Reshaping a nanobody against an SRPBCC domain protein

A phenylalanine on a strand, with basic side chains nearby and an acidic loop just beyond it, marks this site on an SRPBCC domain-containing protein from a Leptospiraceae bacterium. The binder is a nanobody, numbered sequentially along its chain. All structures and outcomes here are computed, and none is measured.

Target sequence: MALLDRAKEEVRAEIYEVEVIRASVREVFEAMTNARIIDEWGAGPSRFQARPGGKFFLWDGEMFGMVCEVQAPVRIVYTLREHWWDPDWKDSMVCWTLKEVDRGTELTLSHSGLPGRKVREAHRDGWGEYFLGPMKAYLEYSRS

Starting nanobody: EVQLVESGGGLVQAGGSLRLSCVASGITINDFEQAWYRQPPGNERDWVATILDGRTFYADSVKGRFTVSRDNAKNTLYLQMNSLEPEDTATYYCWDGEDGIWGQGTLVTVSS

The predicted pose of the binder on its target:
């Protein structure tokens, strides 16, 4: 199941990233979905309603969307857009999966449906610089 | 019946002001995202302003001149437009993100 799902997600994703984080699956999942913790590691101010149909925003509303699926603590799927996108454009889709590995969590990002190459490149660079990097540093170095 | 109805458009001289209203019926404007867009004659629709959970965002072309606001008691979204320029001429639409619906639009014409 998980291996086939990863292969399908990799083929369809415009952005696909894998990180190993030295923290438990539950700790990583909570850092991605609990607004207090999101604000602590640097993607705030935020709001995050981690349930199907729940709304969220990150970085004071620069990125926002609606939660589509939650399988805590191993999977979350949500839409993602910026305020200047035309509402008749389809929102992009973000899928996070989390898998326990030796001494940590393998976190996989799959992001598809981005509107054009410039937006895609900006989001690819932004995930590493403003999300994955800071969150990993927080989870591995700041909390103990 | 669910609908959004814009009003307040019209002909105005450059430098003037208008306040647009968007009244909702059949739904409650009380949630995540509402926005104003505009479509200049013969052009694509452009984003103007968003109100998102009490936060406001503006296109660069209108910053400092336009203000979006919401009155939950009146179920109404507003756009205050000051220092209007001929380039602001467009049909203005409100949009509600909770239900994904558009208003029918109100025309603003700014003459020099």
């Amino acid at each position: 199941m998980a291996l086939l799902d990863r292969a399908k997600e990799e083929v369809r994703a415009e952005i696909y990233e894998v990180e190993v984080i030295r923290a438990s699956v539950r700790e990583v999942f909570e850092a991605m979905t609990n607004a207090r913790i999101i604000d602590e590691w640097g993607a705030g101010p935020s709001r995050f309603q981690a349930r199907p149909g729940g709304k969220f925003f990150l970085w004071d509303g620069e990125m926002f969307g609606m939660v589509c699926e939650v399988q805590a603590p191993v999977r979350i799927v949500y839409t993602l857009r910026e305020h200047w996108w035309d509402p008749d454009w389809k929102d992009s889709m973000v899928c996070w999966t989390l898998k326990e590995v030796d001494r940590g969590t393998e976190l996989t990002l799959s992001h598809s449906g981005l509107p054009g190459r410039k937006v895609r490149e900006a989001h690819r660079d932004g995930w590493g610089e403003y999300f994955l990097g800071p969150m990993k540093a927080y989870l591995e170095y700041s909390r103990s | 019946e669910v609908q959004l109805v814009e009003s307040g458009g019209g002909l105005v001289q450059a430098g003037g002001s208008l306040r647009l209203s968007c009244v909702a019926s059949g739904i409650t404007i009380n949630d995540f995202e509402q926005a104003w867009y505009r479509q200049p004659p013969g052009n694509e629709r452009d984003w103007v302003a968003t109100i998102l959970d009490g936060r406001t965002f503006y296109a660069d072309s209108v910053k400092g001149r336009f203000t979006v606001s919401r009155d939950n008691a009146k179920n109404t979204l507003y756009l205050q437009m000051n220092s209007l320029e001929p380039e602001d001429t467009a049909t203005y639409y409100c949009w509600d993100g909770e239900d994904g619906i558009w208003g029918q639009g109100t025309l603003v014409t700014v003459s020099s």

That phenylalanine is the target's F57. The starting nanobody meets it and the surrounding surface through CDR1 and CDR2, while its framework lies against the target loop from H83 to D88. Each variant is built on the best design so far, the incumbent, and compared with it. Substitutions always refer to the binder.

The first variant is D31E+R55Y. In CDR1, D31 has no steady contact, while R55 in CDR2 rests on the target's F57 and forms a salt bridge with its D60. The pair is predicted to bind worse. No reliable pose emerges, so the new contacts are unknown and neither substitution can be singled out.

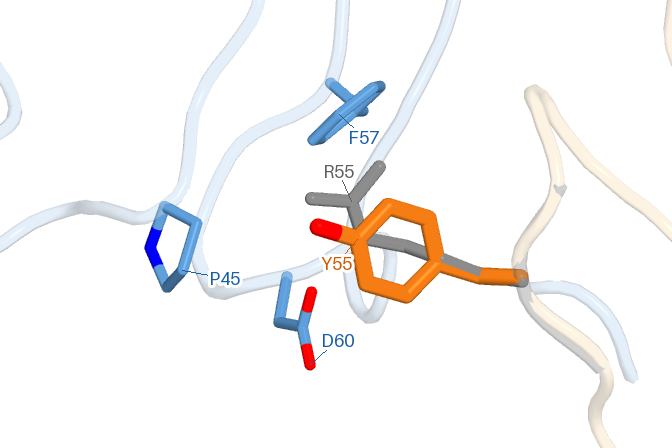
R55Y overlaid on the earlier pose by the target's P45, F57 and D60, with the old side chain gray, the new one orange and target residues blue. The close-ups each come from a single predicted structure, whose polar contacts are dashed; the description keeps to bonds found in a majority of the models.

D53S+F57S puts two serines in CDR2. D53 pairs with the target's R47 and touches its F57, and the binder's own F57 lies on the target's D60, G61 and H83. This variant comes out behind in the prediction. Its placement is uncertain, but serines plausibly offer too little to replace a charge pair and a ring.

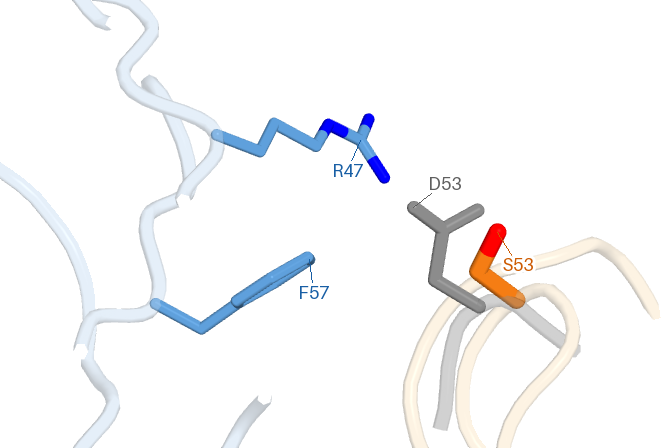
D53S overlaid on the earlier pose near the target's R47 and F57.

F32Q replaces a CDR1 ring that nestles against the target's K55, F56 and F64. The substitution is predicted to be harmful. The model finds no dependable pose, and a flexible, polar amide is probably a poor stand-in on this largely nonpolar patch.

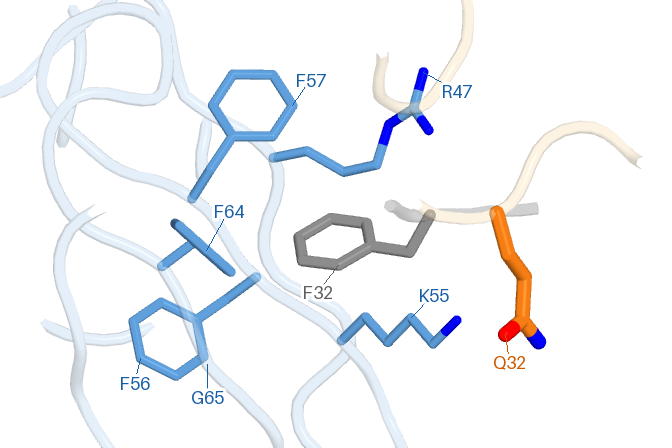
F32Q among the target's K55, F56, F57 and F64.

In E33R+F57I, CDR1 gives up a glutamate that touches the target's F64 and pairs with its R81, and CDR2 gives up the ring beside the target's H83. The result is inferior by the score. Although the pose is unresolved, an arginine facing R81 would be expected to turn attraction into repulsion.

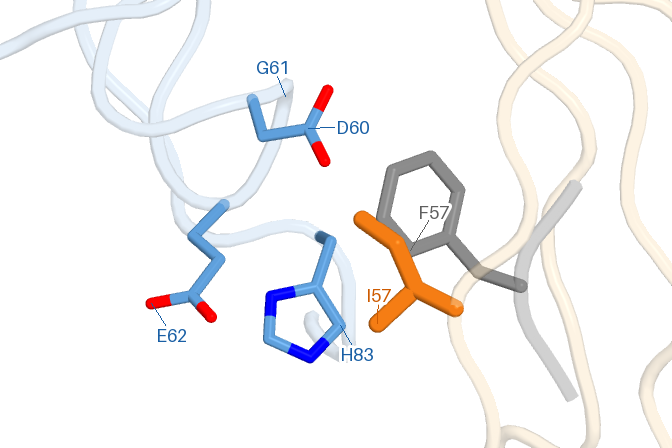
F57I beside the target's D60, G61, E62 and H83.

F32I+L52I alters two residues that share the target's F64, with L52 of CDR2 also touching the target's G61. The prediction puts it behind the incumbent and offers no trustworthy pose. Both positions stay hydrophobic, which suggests that shape matters at one or both.

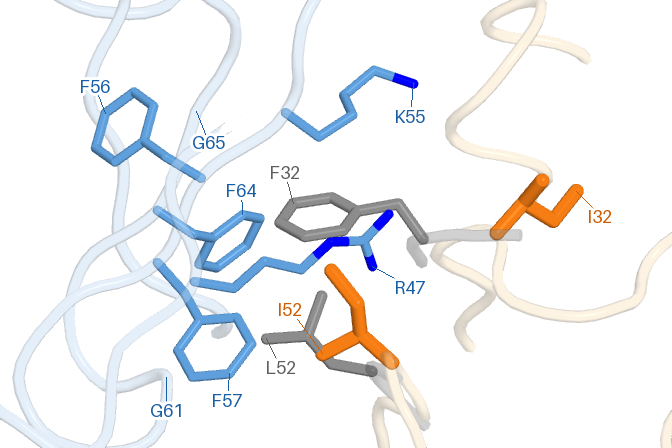
F32I+L52I overlaid on the earlier pose around the target's K55, F56, G61 and F64.

F57W enlarges the binder ring that sits on the target's D60, G61 and H83. It is predicted to bind worse. There is no firm pose to inspect, though an indole may be too bulky against this loop.

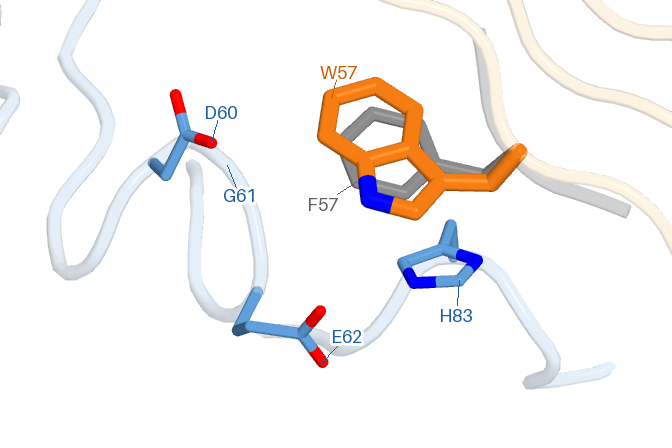
F57W next to the target's D60, G61, E62 and H83.

F32S+R55S removes both the ring on the target's K55, F56 and F64 and the arginine paired with its D60. Together they are predicted to be harmful. The binder has no settled placement, and losing the ring could be explanation enough, given F32Q.

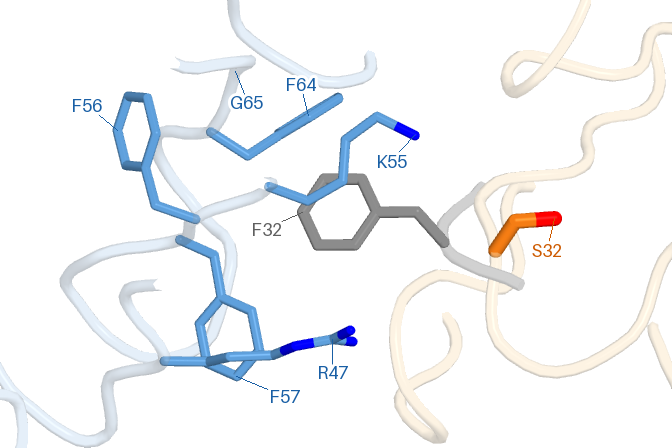
F32S overlaid on the earlier pose near the target's K55, F56 and F64.

L52K+F57L changes the two CDR2 residues that meet the target's G61, the first also touching its F64 and the second its D60 and H83. This variant is far inferior by the score. No convincing pose results, but the cost of burying a lysine charge against F64 is one possible cause.

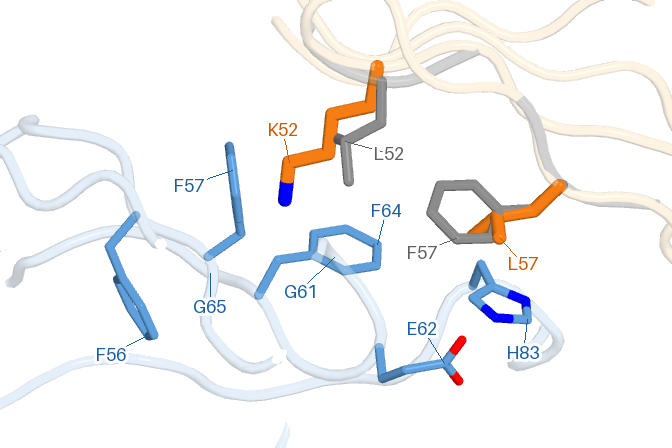
L52K+F57L overlaid on the earlier pose by the target's G61, F64 and H83.

F32L+T50D combines a leucine in place of the ring on the target's K55, F56 and F64 with an aspartate at a CDR2 position that only grazes the target's H83. It comes out far behind in the prediction, with its pose undetermined. Leucine lacks a flat face and aspartate may bring a charge into a sheltered spot, so either could be responsible.

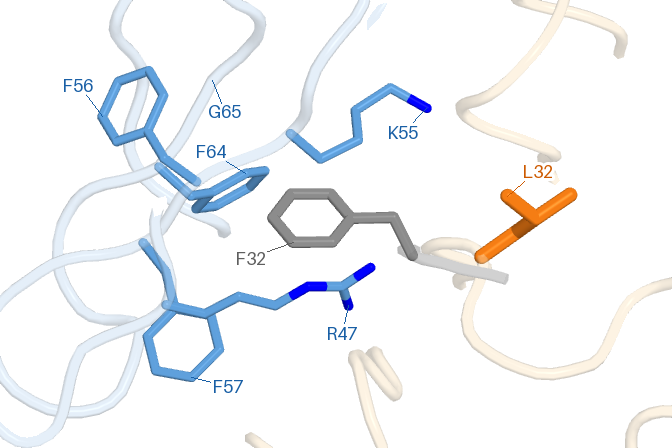
F32L overlaid on the earlier pose against the target's K55, F56 and F64.

R55W changes only the arginine on the target's F57 and D60. It is predicted to be harmless, ranking about level, and the starting design remains the incumbent. The pose shifts, with W55 lying across the target's R47, K55, F56 and F57, and the binder's D53 hydrogen bonding to the target's Q49. Meanwhile the binder's F32, E33 and Y37 lose contacts with the target's F64, R81 and W85, respectively. The strand surface seems to welcome a large ring, but reaching it from here apparently costs as much as it gains.

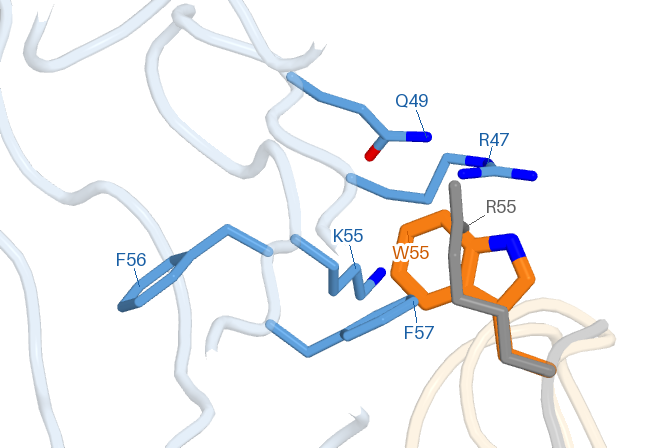
R55W on the target's R47, Q49, K55, F56 and F57, with the old binder overlaid on the new pose.

L52V+E98D shortens the leucine on the target's G61 and F64, along with a CDR3 glutamate paired with the target's K55. The variant is predicted to bind better and becomes the incumbent. V52 touches F64 but not G61, D98 keeps the salt bridge, and the binder's F57 now reaches the target's E62. Shorter side chains may let the surfaces settle closer, though the credit cannot be divided.

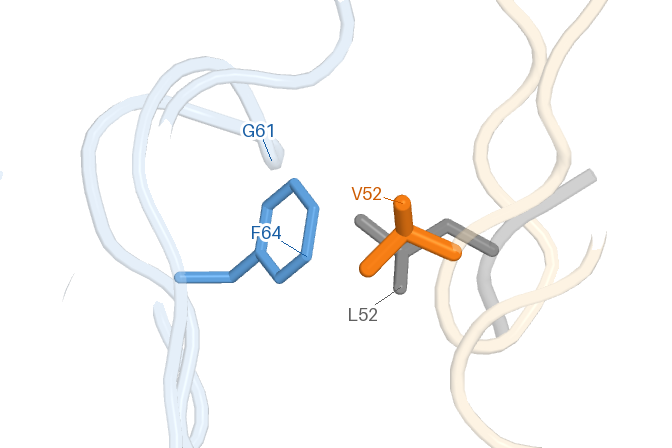
L52V near the target's G61 and F64.

D53W+F57N replaces the aspartate on the target's R47 and F57, and the binder ring now on the target's G61, E62 and H83. It comes out far ahead in the prediction, and both substitutions are carried forward. W53 spreads over the target's R47, Q49, K55, F56 and F57, much the surface that W55 found. N57 hydrogen bonds to the backbone of the target's D60 and still touches its H83. The binder's V52 also reaches the target's F57, and its W47 regains a hydrogen bond to the H83 backbone. Broad packing and backbone bonds probably outweigh the salt bridges lost to the target's R47, R81 and K55, although neither substitution is tested alone.

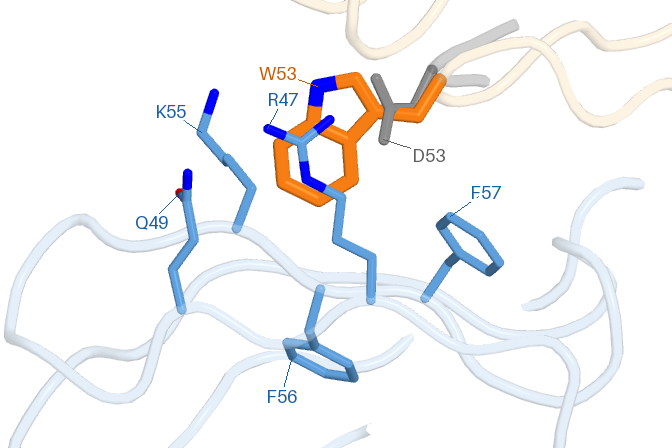
D53W against the target's R47, Q49, K55, F56 and F57.

F32G+R55L removes the side chain on the target's K55 and F64 and swaps the arginine on its P45, F57 and D60 for leucine. The pair is predicted to bind far worse. No credible pose remains, but glycine would likely leave a gap where the ring was and loosen CDR1.

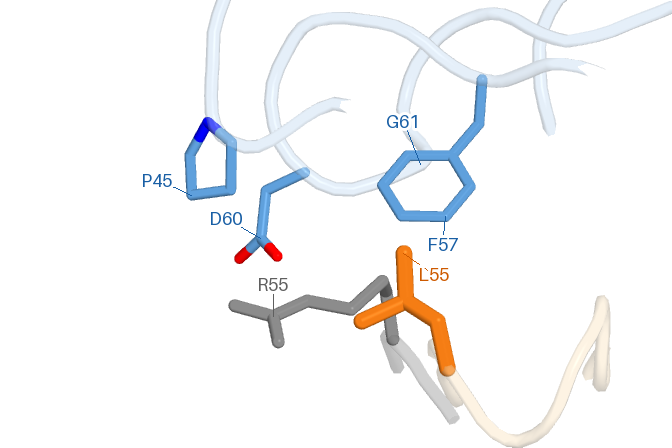
R55L by the target's P45, F57, D60 and G61.

E33Y changes a glutamate that, in the incumbent, touches the target's F64 but no longer pairs with its R81. The substitution is predicted to be helpful and is kept. Y33 lies against both residues, and the framework's Y37 adds a contact with the target's D86. A ring suits an aromatic neighbor and an arginine, so it probably uses this space better than an unpaired carboxylate.

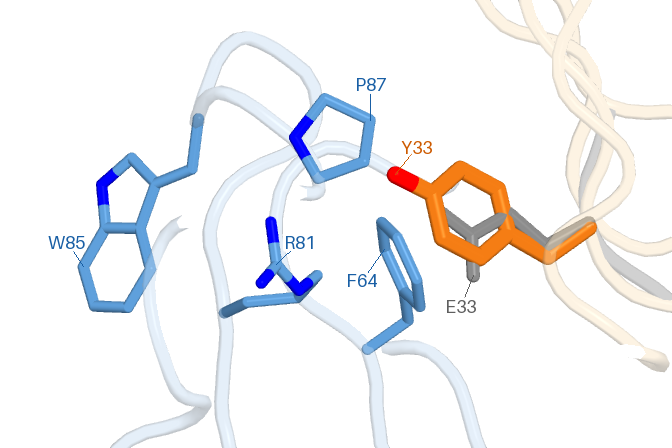
E33Y among the target's F64, R81, W85 and P87.

Q34N+V52I shortens a CDR1 residue with no steady contact and lengthens the valine on the target's F57 and F64. It is inferior by the score. I52 keeps the same partners and N34 gains none. The binder's D98 pairs with the target's K55 again, but its Y33 loses the target's R81. Slight crowding or a shift in CDR1 is possible, though the contacts do not settle which.

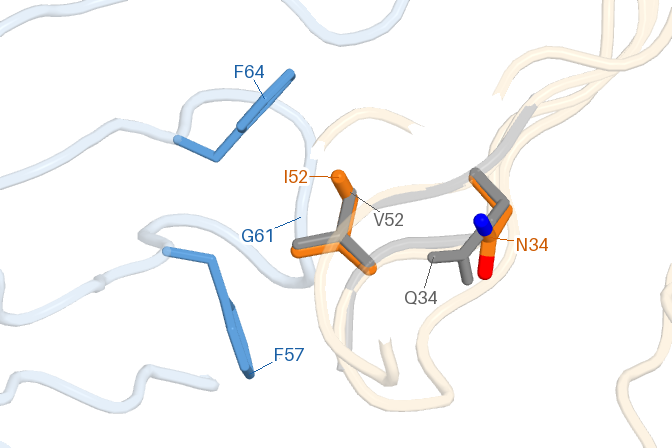
V52I+Q34N with the target's F57, G61 and F64.

F32E+R55I replaces the ring on the target's K55 and F64 and the arginine on its F57 and D60. The combination is predicted to be very harmful. E32 forms a salt bridge with K55 and I55 still touches F57 and D60, but the binder's T50, V52 and W53 lose contacts with the target's H83, F57 and F56, respectively. The new charge pair seems a poor trade for a ring that may help seat CDR2, though the isoleucine could share the blame.

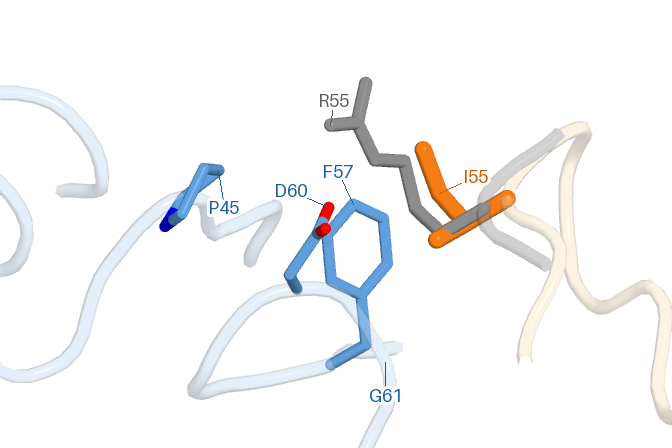
R55I beside the target's P45, F57, D60 and G61.

R55A+D99N trims the arginine that touches the target's F57 and pairs with its D60, and neutralizes a CDR3 aspartate with no steady contact. This variant is superior by the score and takes over as incumbent. A55 still meets F57 and D60, N99 has no steady partner, and the binder's F32 regains the target's F56. The salt bridge appears dispensable, but the gain could come from either substitution.

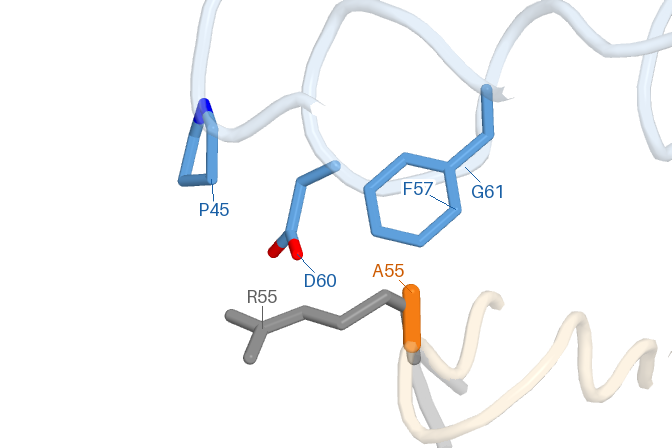
R55A near the target's P45, F57, D60 and G61.

The best design overall carries E33Y+L52V+D53W+R55A+F57N+E98D+D99N. It is predicted to bind far better than the starting nanobody, and its interface is modelled with confidence.

Final nanobody: EVQLVESGGGLVQAGGSLRLSCVASGITINDFYQAWYRQPPGNERDWVATIVWGATNYADSVKGRFTVSRDNAKNTLYLQMNSLEPEDTATYYCWDGDNGIWGQGTLVTVSS

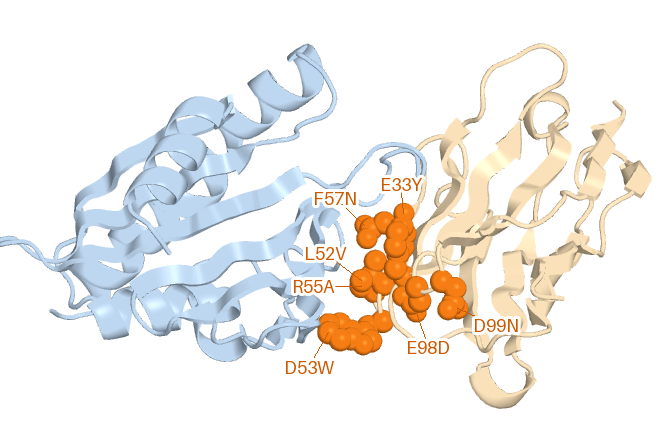
The final complex, with the target pale blue, the binder pale orange and side chains that differ from the start as orange spheres.

The predictions favor aromatic coverage of this target's strands: the binder's F32 on the target's K55, F56 and F64, Y33 on F64 and R81, and W53 across R47, Q49 and K55 to F57. Around these rings, the favored design uses compact residues, with valine at 52, alanine at 55 and an asparagine at 57 that bonds to the target's backbone. The target's H83 to D88 loop is held by residues retained from the start. The binder's Y37, W47 and T50 hydrogen bond to its backbone, R45 pairs with its D86 and D88, and W95 and W102 rest on its P87.

The predictions argue against replacing the binder's F32, since every variant that does so falls behind, and against tryptophan at 57. Less firmly, because they come only in pairs, they disfavor arginine at 33, aspartate at 50, and lysine or isoleucine at 52. On the strands, they generally favor well-fitted packing over preserving every salt bridge.